Engineer: The target is the sulfur relay protein DsrC from a Gammaproteobacteria bacterium.

Target sequence: MIMLNINVSTTTTAHRCYQLLDAEGFLIDPYDWSPAFTEARAAERQLELTEKHWQLISLIRHKYLILGAIPPMRSVCKAIGFEKHELKEQFGSCLDIWRLAGLPYPGEEAKTYMS

Starting minibinder: SLEEEARELVEELLAELLRRAAEKKLSASDVDFITRMMRAIPEIFKDPGRAMREARSAMELYIRQFGLN

Modelled complex:
């Protein structure tokens, strides 16, 4: 666990989100998530959240939290309507999408697959 | 039609979610999120039967996520 040493007097929501992350930037308890979490993480990347982004985040959260499965991330993104180049440009990797969605460390094997 | 039934189900489930959200005084941002995502389900899942199943599962998720028990 990395202790976040943040001296931020004006961004309370962002500060609280960092305190809830593990050392690799995953949200420890996924039920601490709210839309504000994703907005704060997107703002750090200067990513504008569109309806497609919200649909993607909601879908992967649903599959993980209700169905107990790590979804095939690239297939899900494609089904929502993201092109491969959009994913790389906007997020970098599937693992970054997982962080943005406020989901916990996915395990070593899944982390490697998502990278 | 089944497509109309799926949209009607979504609106019924959403109405109950919003009633609970008001009781729990969820933020406007959280209410907007729930509304938009529930209404997107029939657009995401083109098969009406699947859309109905997904809508019920999504209601379950949002009840848990936002403490709407």
């Amino acid at each position: 666990m990395i202790m976040l040493n943040i001296n931020v007097s004006t961004t309370t929501t962002a500060h609280r989100c960092y305190q809830l992350l593990d050392a690799e930037g995953f949200l420890i308890d996924p039920y601490d998530w709210s839309p504000a979490f994703t907005e704060a993480r997107a703002a750090e990347r200067q990513l504008e959240l569109t309806e497609k982004h919200w649909q993607l985040i909601s879908l992967i959260r649903h599959k993980y939290l209700i169905l107990g499965a790590i979804p095939p991330m690239r297939s899900v993104c494609k089904a929502i309507g993201f092109e491969k180049h959009e994913l790389k440009e906007q997020f970098g990797s599937c693992l970054d999408i997982w962080r943005l969605a406020g989901l916990p460390y996915p395990g070593e094997e899944a982390k490697t697959y998502m990278s | 039609s089944l497509e109309e039934e799926a949209r009607e189900l979504v609106e019924e489930l959403l109405a109950e979610l919003l009633r609970r959200a008001a009781e729990k005084k969820l933020s406007a941002s959280d209410v907007d999120f729930i509304t938009r995502m529930m209404r997107a389900i029939p657009e995401i899942f083109k098969d009406p039967g699947r859309a109905m199943r997904e809508a019920r599962s999504a209601m379950e998720l949002y009840i848990r996520q936002f403490g709407l028990n």

Analyst: All structures and binding outcomes here are computed predictions, not measurements.

Engineer: Binder Leu61 rests on target His62, Leu65 and Ile66, while binder Asp30 and Ala58 make only glancing contact. Does changing aspartate 30 to asparagine, alanine 58 to tyrosine and leucine 61 to glutamate weaken binding?

Analyst: Yes, predicted binding falls far below the starting design, our reference. No reliable pose emerges to show which change is responsible.

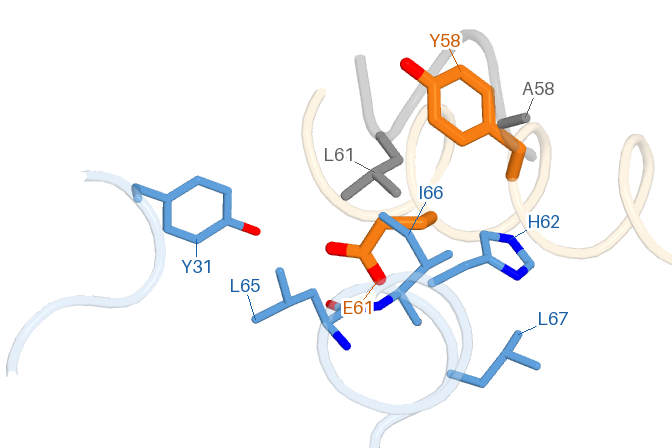
Leucine 61 to glutamate and alanine 58 to tyrosine, overlaid near target His62, Leu65 and Ile66, with old side chains gray, new ones orange and target residues blue. In every panel, a dashed line is a polar contact in that particular model; the description keeps to bonds found in a majority of the models.

Engineer: Binder Phe33 contacts target Trp33, Pro35 and Trp54, binder Ile44 meets target Gln55, and binder Gln65 hydrogen-bonds to the target's Arg61 and Trp33 backbone. Is changing phenylalanine 33 to lysine, isoleucine 44 to leucine and glutamine 65 to tryptophan likely to be harmful?

Analyst: Yes, likely very harmful. The placement is uncertain, but losing aromatic packing and glutamine's hydrogen bonds could both matter.

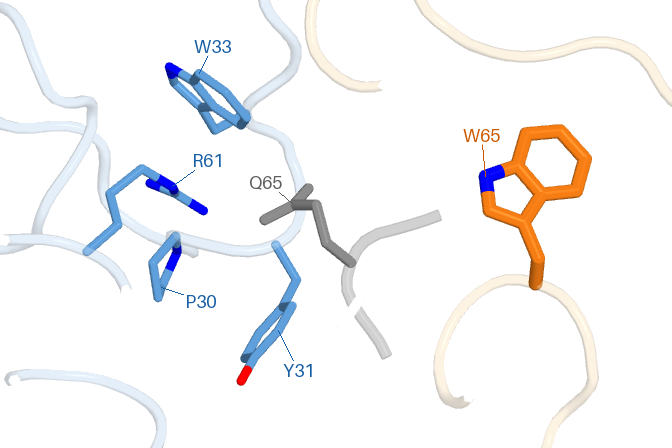
Glutamine 65 to tryptophan, overlaid near target Trp33 and Arg61.

Engineer: Binder Met37 lies against target Trp54 and Ser58, and binder Tyr62 hydrogen-bonds to that serine. With phenylalanine 33 to tyrosine, methionine 37 to glutamine and tyrosine 62 to phenylalanine, is binding better or worse?

Analyst: Much worse, by prediction, with no dependable pose. Lost methionine packing or the missing hydroxyl at 62 may contribute.

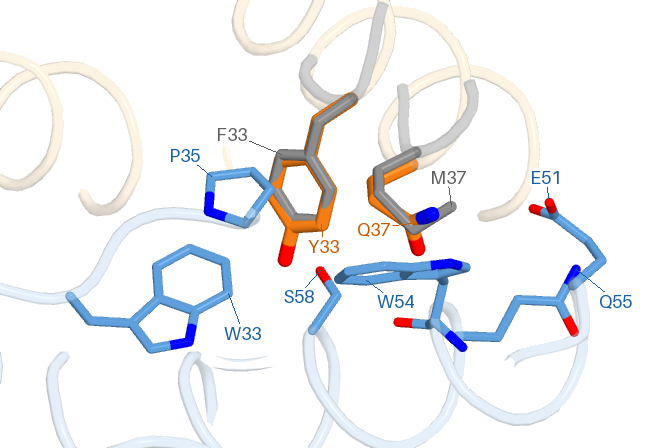
Phenylalanine 33 to tyrosine and methionine 37 to glutamine, near target Trp54 and Ser58.

Engineer: Binder Ala40 sits against target Gln55, and binder Phe66 against target Pro35. Do alanine 40 to asparagine, leucine 61 to phenylalanine and phenylalanine 66 to glycine weaken binding?

Analyst: Yes, computed binding drops sharply, and the pose is unresolved. Glycine removes a packing ring and may loosen the helix, while the larger replacements could crowd the interface.

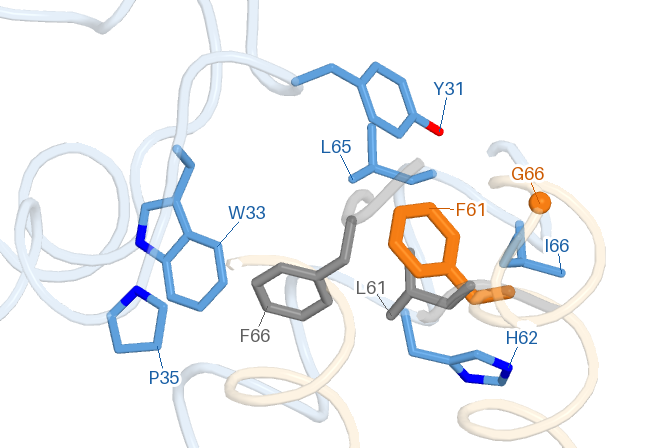
Leucine 61 to phenylalanine and phenylalanine 66 to glycine, overlaid near target Pro35 and His62.

Engineer: Are phenylalanine 33 to tyrosine, methionine 37 to aspartate and leucine 61 to glutamate likely to hurt? The old residues pack around target Trp54 and His62.

Analyst: Yes, likely a great deal. There is no trustworthy pose, but placing aspartate's charge against target Trp54 is plausibly costly.

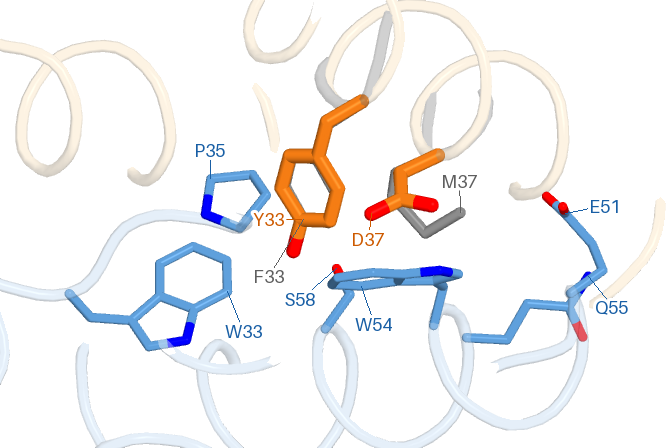
Methionine 37 to aspartate and phenylalanine 33 to tyrosine, overlaid near target Trp54 and Ser58.

Engineer: Binder Lys25, in a loop, has no lasting target contact, and binder Ala58 only grazes target His62. With lysine 25 to glycine, phenylalanine 33 to tyrosine and alanine 58 to tyrosine, is binding better or worse?

Analyst: Better; predicted binding improves greatly, and this becomes the reference. Binder Tyr33 keeps phenylalanine's partners, while binder Tyr58 packs against target His62, perhaps filling space alanine left empty. Binder Ser57 gains a hydrogen bond to that histidine, and binder Ile44 and Phe45 reach target Ile80 and Leu59, respectively. No single change can take the credit.

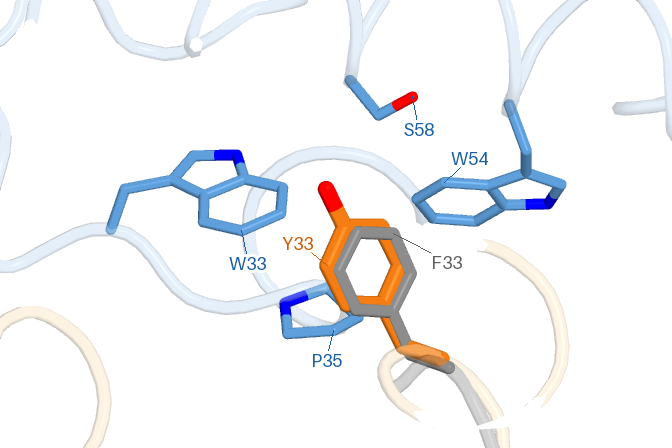
Phenylalanine 33 to tyrosine, near target Trp33, Pro35 and Trp54.

Engineer: Binder Asp30 brushes target Ser34 and Pro35, and binder Arg64 brushes target Tyr31 and Ile66. Do aspartate 30 to glutamine, tyrosine 33 to phenylalanine and arginine 64 to asparagine weaken binding?

Analyst: Yes, a large loss is predicted. In the binder, Gln30 loses contact, Phe33 and Asn64 keep the same partners, and Tyr62 regains its hydrogen bond to target Ser58. These contacts don't explain the drop.

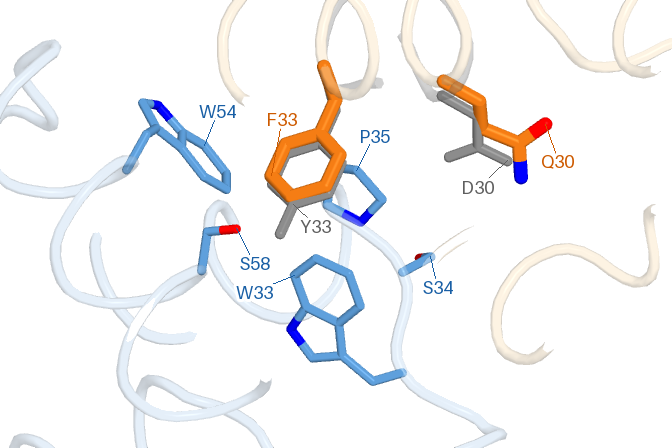
Tyrosine 33 to phenylalanine and aspartate 30 to glutamine, near target Ser34, Pro35 and Trp54.

Engineer: Binder Ser57 and Tyr58 engage target His62, which binder Glu54 skims. Are glutamate 54 to arginine, serine 57 to threonine and tyrosine 58 to aspartate likely to be harmful?

Analyst: Yes, likely very harmful. The binder has no clear placement, possibly because its fit around the histidine is disrupted.

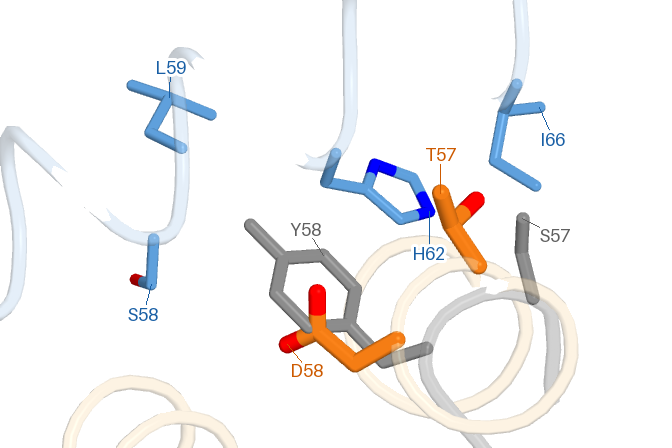
Serine 57 to threonine and tyrosine 58 to aspartate, overlaid near target His62.

Engineer: Binder Arg36 forms a salt bridge with target Glu51, and binder Met37 contacts target Trp54, Gln55 and Ser58. With arginine 36 to isoleucine, methionine 37 to glutamine and glutamate 54 to glycine, is binding better or worse?

Analyst: Neither; predicted binding is about the same, so the reference stays. The pose shifts, with binder Gln37 hydrogen-bonding to target His62 and binder Ile36 and Gly54 making no stable contact. The new arrangement may offset the lost interactions.

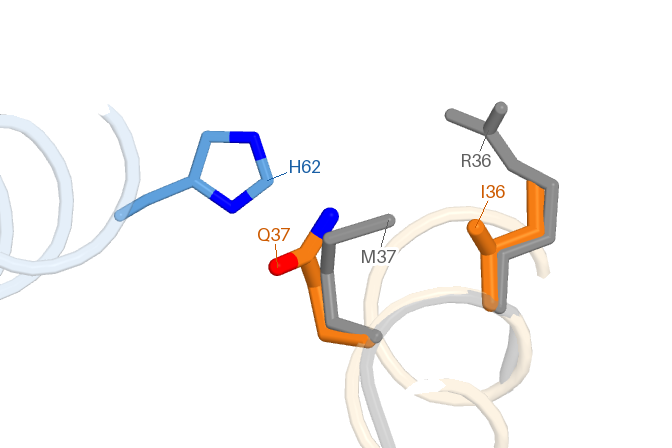
Methionine 37 to glutamine and arginine 36 to isoleucine, with target His62 and the old binder overlaid on the new pose.

Engineer: Binder Arg36, Tyr58 and Phe66 meet target Glu51, His62 and Pro35, respectively. Do arginine 36 to tyrosine, tyrosine 58 to leucine and phenylalanine 66 to tyrosine weaken binding?

Analyst: Yes, modelled binding is far weaker, without a reliable pose. Removing the salt bridge and the ring beside the histidine could explain it.

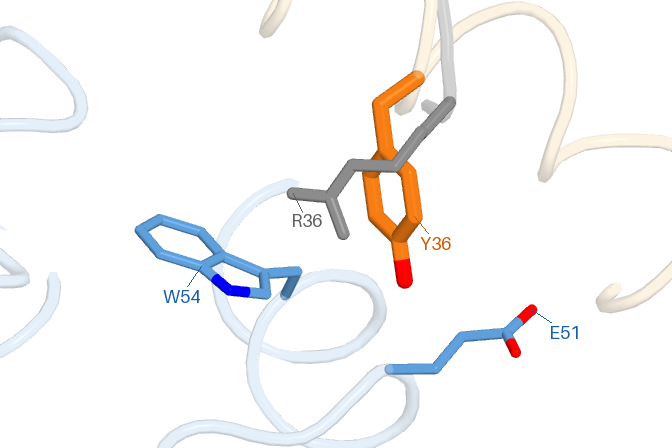
Arginine 36 to tyrosine, near target Glu51 and Trp54.

Engineer: Binder Tyr33 and Gln65 both touch target Trp33, and binder Phe45 leans on target Leu59. Are tyrosine 33 to arginine, phenylalanine 45 to tyrosine and glutamine 65 to glutamate likely to hurt?

Analyst: Yes, likely severely, and the pose is uncertain. Arginine may suit the nonpolar patch poorly, and glutamate's side chain cannot donate a hydrogen bond to the target backbone.

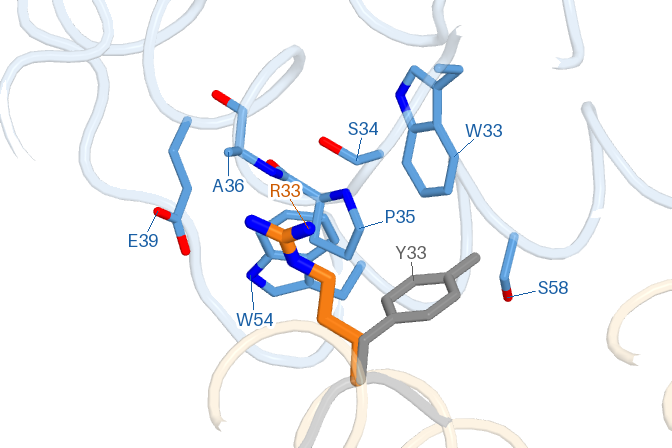
Tyrosine 33 to arginine, overlaid near target Trp33, Pro35 and Trp54.

Engineer: I'm considering arginine 36 to lysine, leucine 61 to valine and phenylalanine 66 to methionine, at positions touching target Glu51, His62 and Pro35. Better or worse?

Analyst: Worse; expected binding drops steeply, with no settled pose. Charge and hydrophobic character are preserved, suggesting that reach and shape matter too.

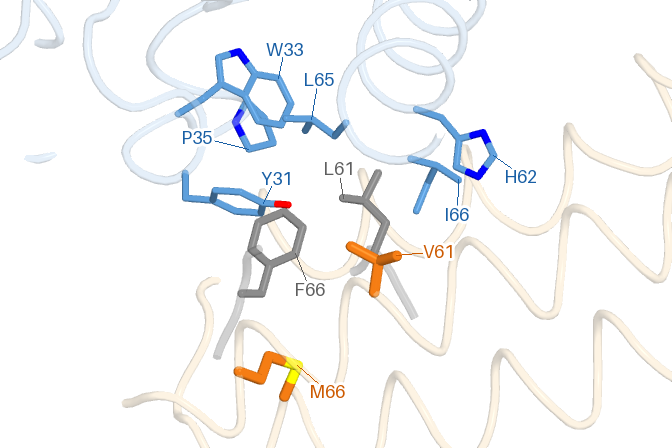
Leucine 61 to valine and phenylalanine 66 to methionine, overlaid near target Pro35 and His62.

Engineer: Binder Tyr33 sits on the target's tryptophan patch, while binder Glu54 and Arg64 make marginal contact. Do tyrosine 33 to isoleucine, glutamate 54 to leucine and arginine 64 to tyrosine weaken binding?

Analyst: Yes, greatly, according to the prediction. The binder repositions: its Ile33 loses contact, its Leu54 meets target Tyr31, and its Tyr64 lies on target Pro35 and Trp54, hydrogen-bonding to target Glu39. The patch takes another ring, which apparently doesn't compensate.

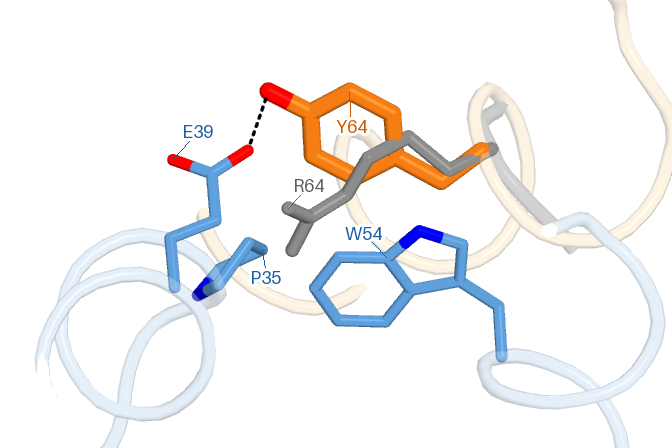
Arginine 64 to tyrosine, near target Pro35, Glu39 and Trp54, with the old binder overlaid on the new pose.

Engineer: Are tyrosine 33 to isoleucine, arginine 64 to isoleucine and glutamine 65 to leucine likely to be harmful? Binder Gln65 currently engages target Tyr31, Trp33 and Arg61.

Analyst: Yes, likely very harmful. No convincing pose appears, perhaps because both the aromatic ring and glutamine's hydrogen bonds are gone.

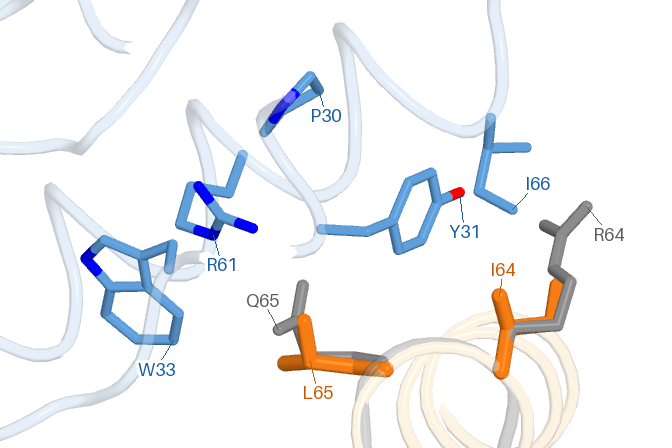
Glutamine 65 to leucine and arginine 64 to isoleucine, overlaid near target Tyr31, Trp33 and Arg61.

Engineer: In the binder, Asp30 grazes the target, Asp32 has no consistent contact, and Leu61 covers target His62, Leu65 and Ile66. With aspartate 30 to asparagine, aspartate 32 to serine and leucine 61 to glutamate, is binding better or worse?

Analyst: Better; predicted binding improves, making this the reference. Contacts at binder positions 30 and 32 are unchanged. Binder Glu61 keeps leucine's packing partners, binder Glu61 and Glu54 both hydrogen-bond to target His62, and binder Arg64 settles against target Tyr31. Glutamate plausibly packs with its stem while bonding with its tip. Both earlier designs containing it fared badly, so any benefit seems to depend on context.

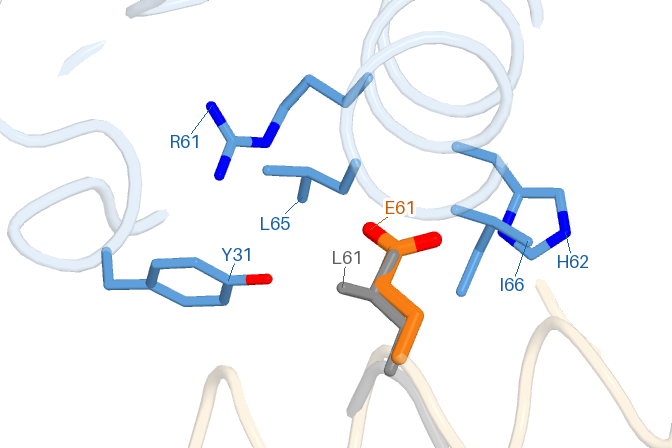
Leucine 61 to glutamate, near target His62, Leu65 and Ile66.

Engineer: Binder Asn30 skims target Ser34 and Pro35, while binder Tyr33 and Tyr58 contact the target's tryptophan patch and His62. Do asparagine 30 to aspartate, tyrosine 33 to phenylalanine and tyrosine 58 to alanine weaken binding?

Analyst: Yes, predicted binding falls sharply, leaving no dependable pose. That fits a role for the tyrosines without separating the three changes.

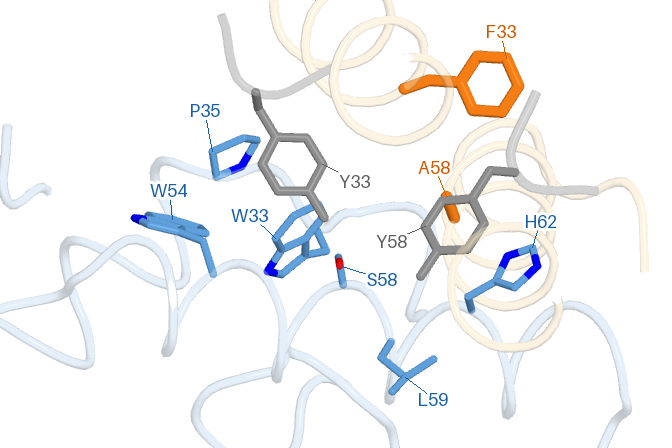
Tyrosine 33 to phenylalanine and tyrosine 58 to alanine, overlaid near target Trp54 and His62.

Engineer: Which design is best overall?

Analyst: The current reference, predicted to bind far better than the start. It carries lysine 25 to glycine, aspartate 30 to asparagine, aspartate 32 to serine, phenylalanine 33 to tyrosine, alanine 58 to tyrosine and leucine 61 to glutamate.

Final sequence: SLEEEARELVEELLAELLRRAAEKGLSASNVSYITRMMRAIPEIFKDPGRAMREARSYMEEYIRQFGLN

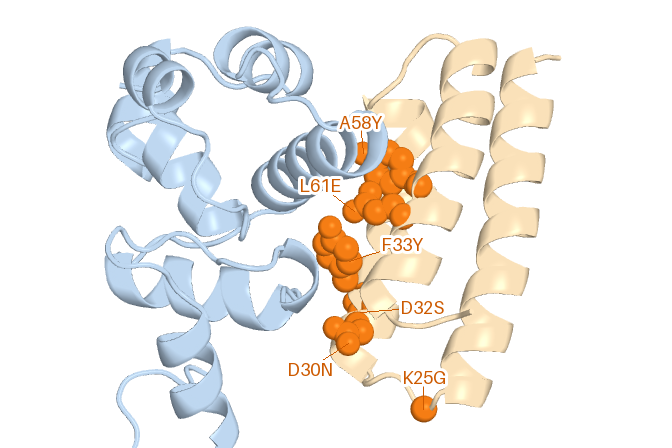
The final complex, with the target pale blue, the binder pale orange and side chains differing from the start as orange spheres.

Engineer: What does this target want from a binder?

Analyst: The predictions favor tyrosines together at binder positions 33 and 58. The first, on the second helix, covers target Trp33, Pro35 and Trp54; the other, on the third helix, meets target His62. With both present, they favor hydrogen-bonding partners around that histidine: binder Glu54, Ser57 and Glu61.

The favored design also keeps binder Gln65 for hydrogen bonds to the target's backbone and Arg61, and binder Arg36 opposite target Glu51. Binder Met37, Ala40, Ile44, Phe45 and Phe66 supply nonpolar packing.

The predictions discourage charged or aliphatic residues at binder position 33, removing the rings at 58 or 66, and replacing glutamine at 65. Because every change came with others, these preferences remain inferences.